# Editing a minibinder against a bacterial acetyltransferase

How can a small helical protein grip a surface that mixes greasy side chains, charges and exposed backbone? Nonpolar groups need snug packing, while polar groups need partners to replace the water they give up. This site on a bacterial ribosomal-protein-alanine N-acetyltransferase poses both problems.

Target sequence: MLTQWFDDIRPMTTADIEHIRILESQELSPWNEHDLKEELVRRHGVQFVVQKERSCIGWCCASYCRDEAELLRLVVAHEWRRRGIATALLQKTVMLLDRLGVVHLFLEVRAGNRAARQFYTKNRFIVAGKRSAYYRQPREDALMMRSTISRKTRDDKDEEHTRL

Starting binder, 67 residues: SSKEEAIEFIKELEDLIENNKFKDPEEMEKAFKEFLELFESKISSDLKEIAENTFLQYFIYFLLSNL

Computed backbone of the complex, before any changes:
């Protein structure tokens, strides 16, 4: 499932900004250069990309505070969808957030985005609320979803020796 | 702007990590501490926090990649 793409996922760099902007141009509400720079300078953020040759084919970012985080963006190029890339990006993000002490991960999706809702439900998110007319162009309710990050605590006695 | 200043500072850190080909996490951490010392009196506390977040992501990524 995840091994194919998991090792291809790396932290976002400044060199990725233009490639991510191009990827974002496929979206209904694309993030621009300003938004992408905001993510790179976030004091408590994580950002991952997956690159194929010279193109960014997927990216995601999250912000965190104490034991909570918000998944702010998760995008995969249309021609690369349904190949496990989004799952791999999400799982890499969750692994890093877990090491940062995050326990609860939140996100918002358009209520009518059935594919995204199904994807997040499959990835152990549950609906936690709704915000009326949250989105614009078009106007649409947002569903708030939440996942509890389970520590992958195996009988690994060295987990506490991993220092940050 | 302060945002453009922060982006340029992050580029310096990216270059540090890319150019040094660190062999282990202790070496990476020492290099980052030396990097911060070079700029300690020249950067704001905001820039320091941003750099620490960027480094933390690379550090954890490095640890996860060696598992």
């Amino acid at each position: 499932m995840l091994t194919q793409w998991f090792d291809d996922i790396r932290p976002m760099t400044t060199a990725d900004i233009e490639h991510i902007r191009i990827l974002e141009s496929q979206e209904l509400s694309p993030w621009n250069e300003h938004d992408l720079k905001e993510e790179l300078v976030r004091r408590h953020g994580v950002q991952f990309v997956v690159q194929k040759e010279r193109s960014c084919i997927g990216w995601c970012c999250a912000s965190y505070c104490r034991d909570e985080a918000e998944l702010l963006r998760l995008v995969v190029a249309h021609e690369w969808r349904r190949r496990g890339i989004a799952t791999a990006l999400l799982q890499k993000t969750v692994m890093l957030l877990d090491r940062l002490g995050v326990v609860h991960l939140f996100l918002e999706v358009r209520a009518g985005n059935r594919a995204a809702r199904q994807f997040y439900t499959k990835n152990r998110f549950i609906v936690a609320g709704k915000r009326s007319a949250y989105y614009r162009q078009p106007r649409e309710d947002a569903l708030m979803m939440r996942s509890t990050i389970s520590r992958k605590t195996r009988d690994d006695k060295d987990e506490e020796h991993t220092r940050l | 702007s302060s945002k453009e200043e922060a982006i340029e500072f992050i580029k310096e850190l990216e270059d540090l990590i890319e150019n040094n080909k660190f062999k282990d996490p202790e070496e990476m951490e020492k290099a980052f501490k030396e990097f911060l010392e070079l700029f300690e009196s020249k950067i704001s506390s905001d820039l320091k926090e941003i750099a620490e977040n960027t480094f933390l992501q690379y550090f954890i990524y490095f640890l996860l990649s060696n598992l």

The structures and binding effects are all computed estimates that still need experimental testing.

The binder meets the target through its first and third helices. Each candidate is built from the current lead, initially the starting design, and compared with it.

## L56F/Q57K

With L56F/Q57K in the third helix, the candidate is predicted to bind more weakly. Binder F56 rests against target L100, as leucine does. Binder K57 keeps a hydrogen bond to target Q47 but loses glutamine's backbone bonds to G45 and Q47 and its packing on V46. Losing the amide may matter, though the edits cannot be separated.

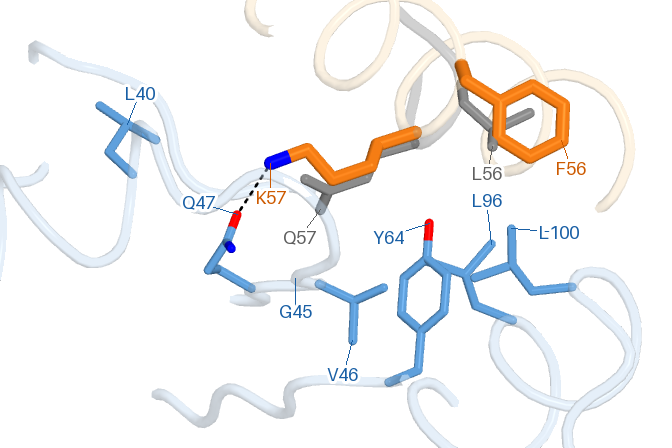
L56F/Q57K near target G45, V46, Q47 and L100, with old side chains gray, new ones orange and target residues blue. Throughout, dashed lines are the polar contacts of just the one model drawn; the text goes by what most predictions agree on, which may be fewer bonds.

## K11E/E14Q

Predicted binding is reduced by K11E/E14Q in the first helix. Binder E11 adds a hydrogen bond to target T14, while Q14 gives up the bond to that threonine's side chain and gains one to the M12 backbone. Binder A6 and I7 also lose packing on target V41, so the cost may lie away from the edits.

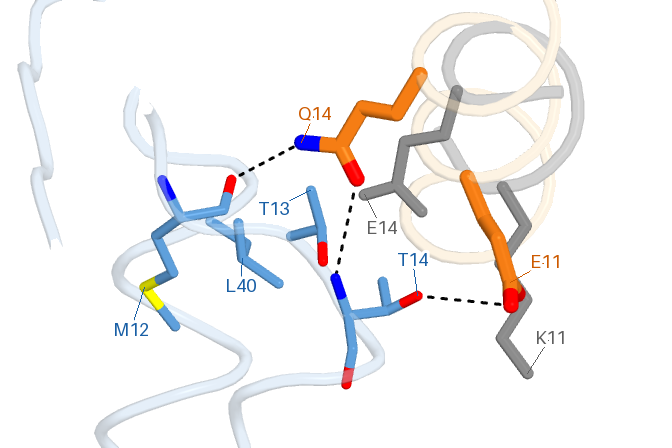
K11E/E14Q beside target M12, T13 and T14.

## N53Q

N53Q gives weaker predicted binding. The binder's asparagine hydrogen-bonds to the backbone of target R42 and G45, where a loop enters a strand. Glutamine, one methylene longer, contacts H44 and Y64 instead, and binder D46 loses its salt bridge to target R43. The same amide apparently fits less well at a longer reach.

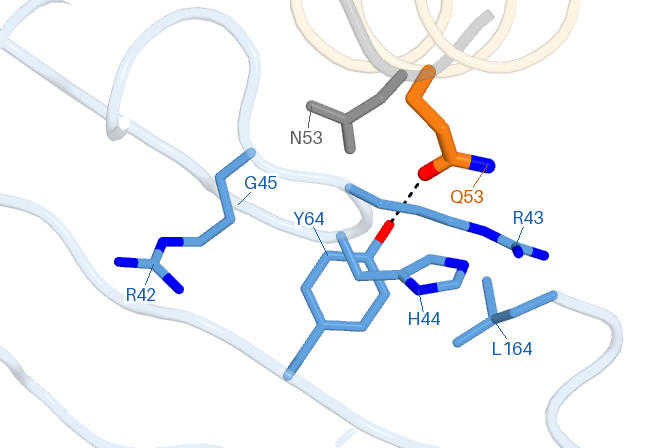
N53Q among target R42, R43, H44, G45 and Y64.

## L56Y/I60V

The L56Y/I60V candidate is predicted to bind more weakly. Binder I60 spans L96, R99 and L100 on a target helix, whereas the smaller valine reaches only L96. Y56 now touches that whole patch, but an aromatic ring arriving from a neighboring turn may be a poor substitute for isoleucine's fit.

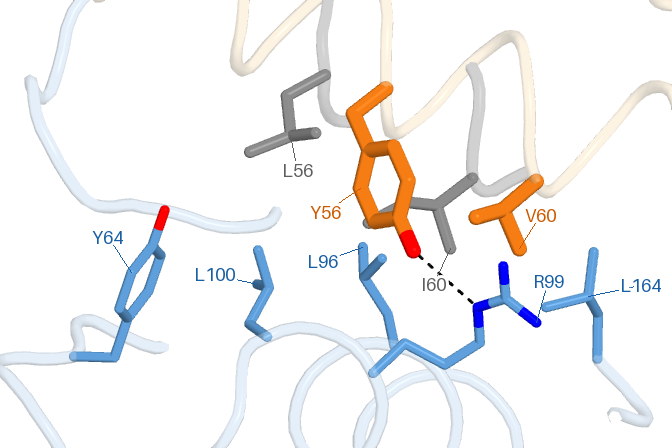
L56Y/I60V facing target L96, R99 and L100.

## Q57N

Q57N is predicted to bind more tightly and becomes the current lead. The shorter binder side chain keeps the hydrogen bond to the target G45 backbone and the packing on V46, but releases Q47. Binder K3 also gains contact with target V41. A compact amide may let the binder settle more comfortably, although the contacts do not establish why.

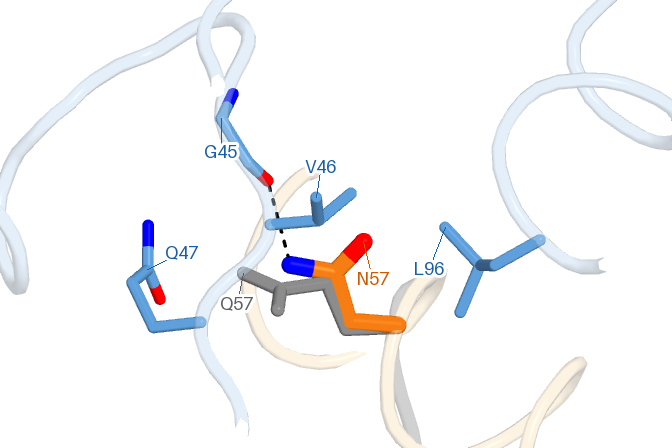
Q57N beside target G45, V46 and Q47.

## E49K

Predicted binding is weaker with E49K, so the Q57N design remains the current lead. Binder E49, in the third helix, forms a salt bridge with target R43. Lysine removes that attraction and puts a positive charge near the arginine, which plausibly explains the loss.

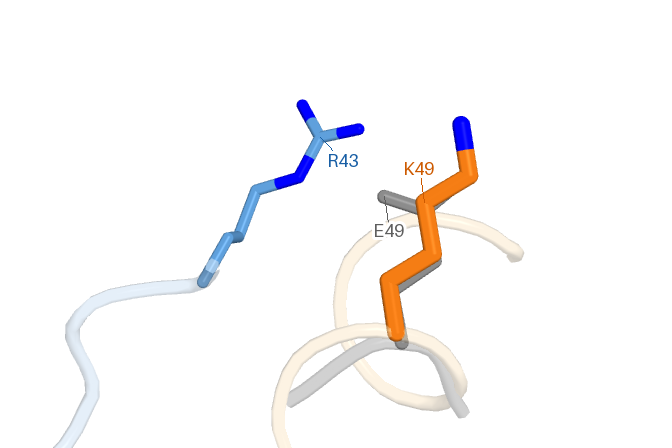
E49K next to target R43.

## L64M

L64M leaves predicted binding essentially unchanged and is not carried forward. Near the binder's C-terminus, methionine keeps leucine's packing on target M95 and L96 and also reaches K92. Either nonpolar side chain seems adequate, and an added contact need not bring a benefit.

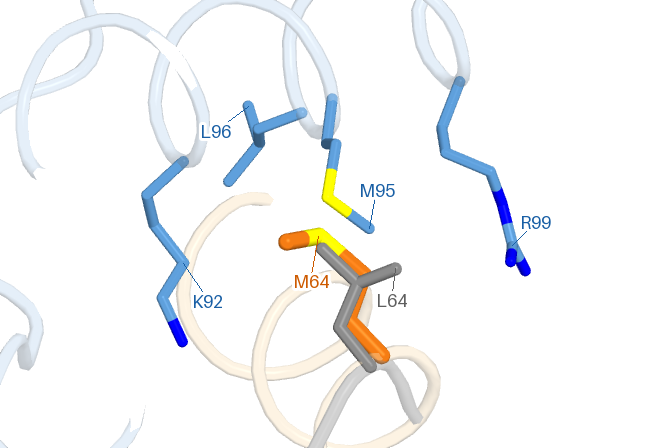
L64M against target K92, M95 and L96.

## E14W/L64K

For E14W/L64K, predicted binding is greatly reduced. No reliable complex emerges, so only the old contacts can guide us. Tryptophan replaces a binder glutamate that hydrogen-bonds to target T14, and lysine brings charge to the greasy M95 and L96 patch. Either could be responsible.

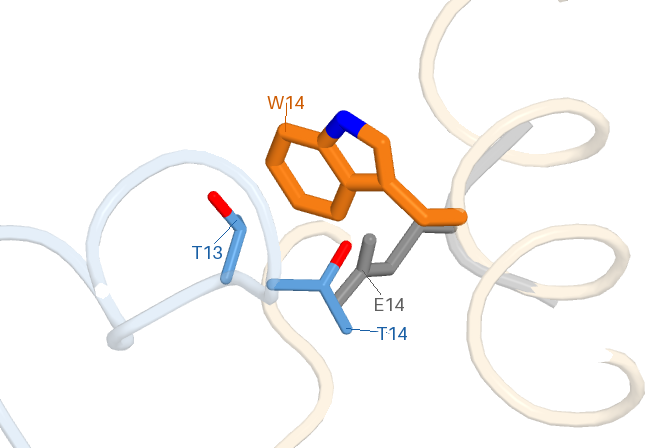
E14W laid onto the earlier design's pose, near target T13 and T14.

## I10A/N53D

The I10A/N53D candidate is predicted to bind much more weakly. Shrinking binder I10 removes its packing on target V41. Binder D53 trades the backbone bonds to target R42 and G45 for one to H44. Aspartate matches asparagine's size but lacks its hydrogen-bond donor, so both edits offer plausible causes.

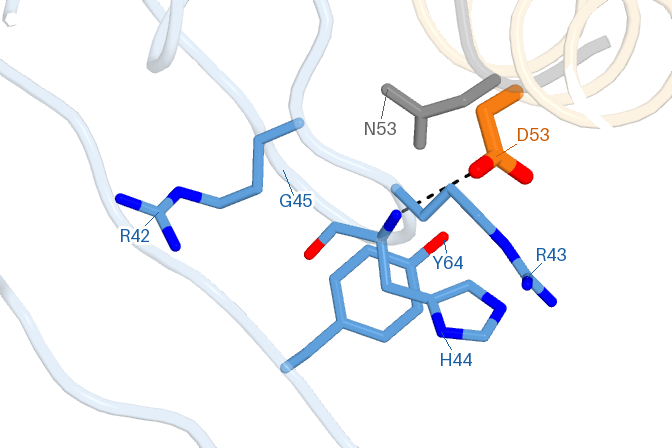
N53D among target R42, R43, H44 and G45.

## A6V/N53W

Predicted binding is far weaker with A6V/N53W, and the binder cannot be placed with confidence. Valine adds bulk where binder A6 already touches target V41, while tryptophan replaces the small amide bonded to the target backbone. Crowding at either position is possible.

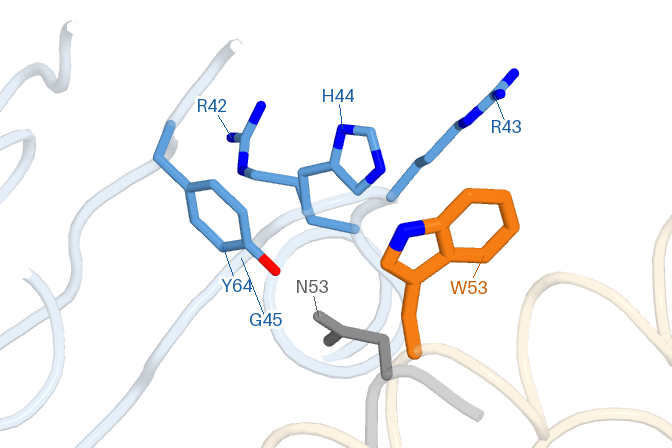
N53W near target R42, R43, H44 and G45.

## E14I

E14I alone sharply reduces predicted binding. There is no trustworthy pose to inspect, but isoleucine cannot make the hydrogen bonds that binder E14 forms with the side chain and backbone of target T14. This isolated edit suggests that position 14 needs a polar tip.

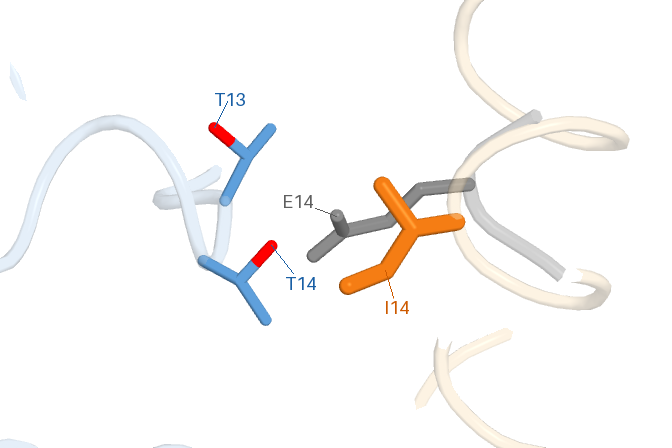
E14I laid onto the earlier design's pose, beside target T13 and T14.

## D46E/E49Q

With D46E/E49Q, the binder is predicted to bind much more weakly. Both original acids form salt bridges with target R43, whereas the replacements only graze it. Glutamine has no charge, and E46 keeps its charge yet loses the bridge, suggesting that placement matters too.

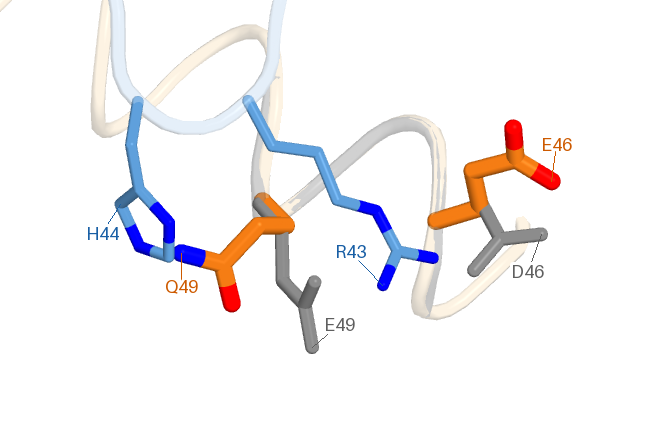
D46E/E49Q near target R43 and H44.

## E14A/E18I

Predicted binding is greatly reduced for E14A/E18I, which yields no dependable pose. In the current lead, binder E18 only brushes target T13, while E14 hydrogen-bonds to T14. Given E14I, losing the polar group at 14 is the likelier cause, though E18I may contribute.

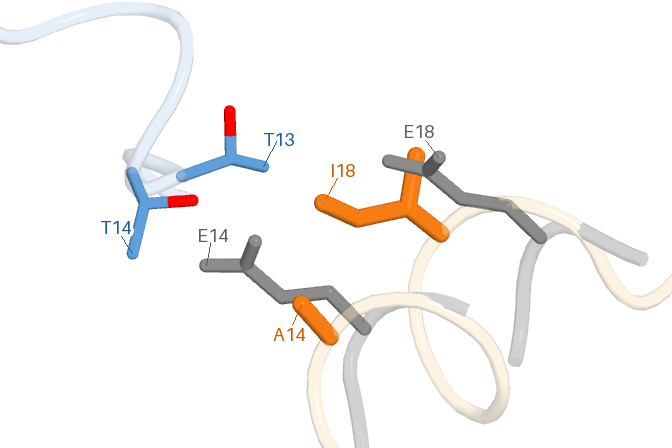
E14A/E18I laid onto the earlier design's pose, near target T13 and T14.

## I7L/E14Q

I7L/E14Q improves predicted binding and becomes the current lead, retaining Q57N. Binder L7 stays against target K37 and V41 but leaves L40, and I10 loses contact with V41. Q14 still packs on target T13 and hydrogen-bonds to the M12 backbone instead of T14.

These contacts do not readily explain the gain. E14Q also appears in the weaker K11E/E14Q candidate, so neither edit can take sole credit, but position 14 evidently can do without a charge.

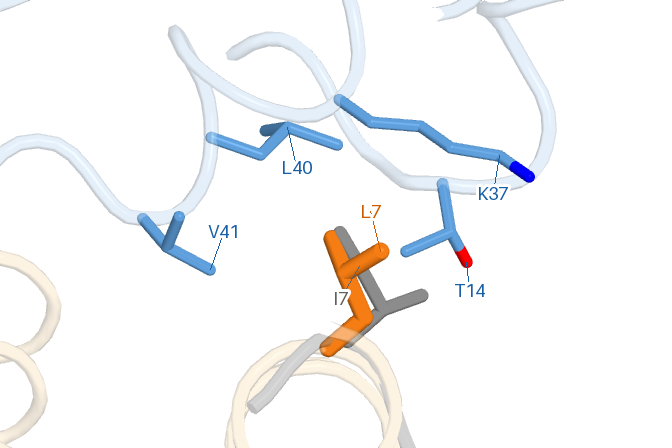
I7L facing target K37, L40 and V41.

## K3F/I50V

Predicted binding is stronger with K3F/I50V, and both edits join the current lead. Binder K3's hydrogen bond to target H34 and salt bridge to E38 give way to a phenyl ring lying across H34, K37, E38 and V41. V50 keeps contact with target V41 and adds R43.

Charged side chains have nonpolar stems, and covering them may repay the loss of exposed polar bonds. The two edits are not tested apart, however.

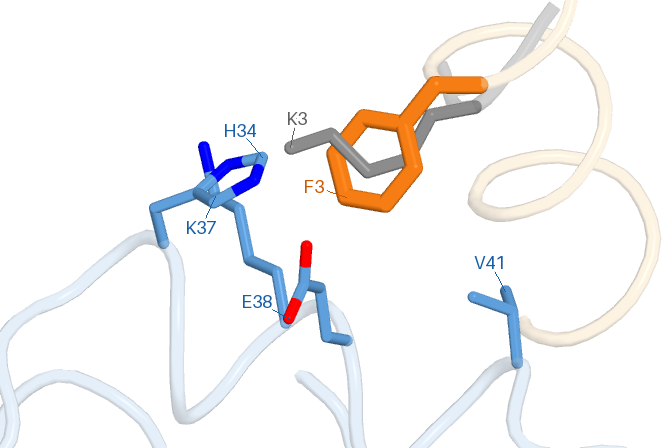
K3F against target H34, K37, E38 and V41.

## N53R/Y61A

The N53R/Y61A candidate is predicted to bind far more weakly, with no convincing complex. A long, positive arginine replaces the binder amide bonded to the backbone of target R42, R43 and G45. Alanine removes binder Y61's hydrogen bond to the target I9 backbone and its packing on R10, P11 and K92. Either loss could be severe.

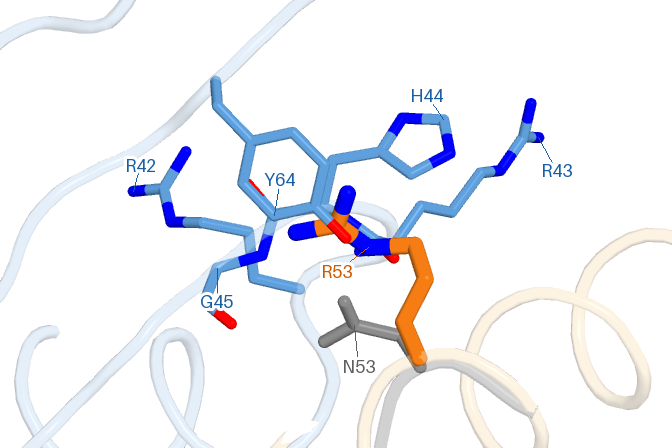
N53R laid onto the earlier design's pose, among target R42, R43, H44, G45 and Y64.

## Q14A/I60D

Q14A/I60D greatly reduces predicted binding and leaves the pose uncertain. Alanine cannot keep binder Q14's bond to the target M12 backbone. Aspartate puts a charge where binder I60 packs on target L96, R99 and L100, probably a poor exchange even with an arginine nearby.

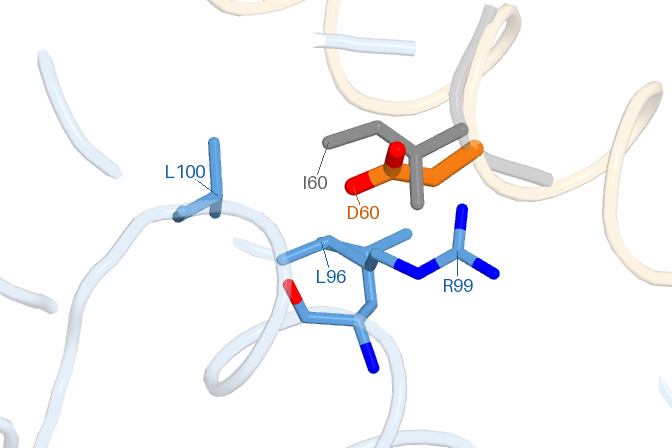
I60D laid onto the earlier design's pose, facing target L96, R99 and L100.

## The final design

The best design combines K3F/I7L/E14Q/I50V/Q57N. Its interface is confidently modelled, and it is predicted to bind far more tightly than the start.

Final sequence: SSFEEALEFIKELQDLIENNKFKDPEEMEKAFKEFLELFESKISSDLKEVAENTFLNYFIYFLLSNL

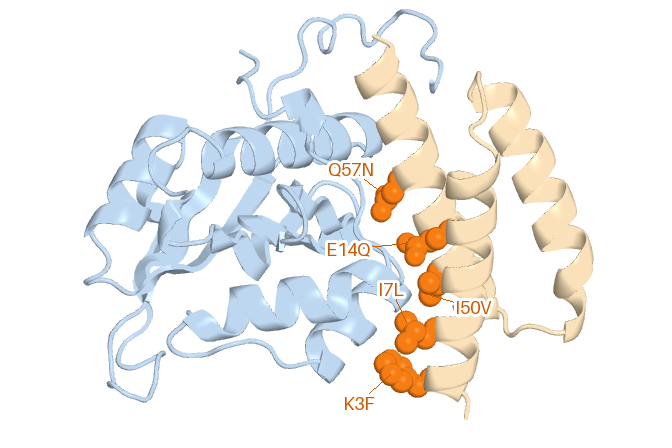
The whole final complex, with the target pale blue, the binder pale orange and side chains that differ from the start as orange spheres.

## What this target wants from a binder

The predictions favor nonpolar cover on the target helix around K37 and V41, supplied by binder F3, L7 and V50. Across L96, R99 and L100, they favor binder I60 with L56 alongside, and leucine or methionine at 64. Binder Y61 adds ring packing and a backbone bond near target I9 to P11, although its role is never isolated.

At the polar sites, the predictions favor glutamine or glutamate at binder position 14, asparagine at 53, and the acids D46 and E49 facing target R43. Asparagine is also preferred to glutamine at 57, though it makes no clear target contact in the final model.

They argue against a nonpolar residue at 14, a positive charge at 49 and a longer side chain at 53. Shrinking position 60, or charging 60 or 64, also looks unfavorable, but that evidence comes only from paired edits.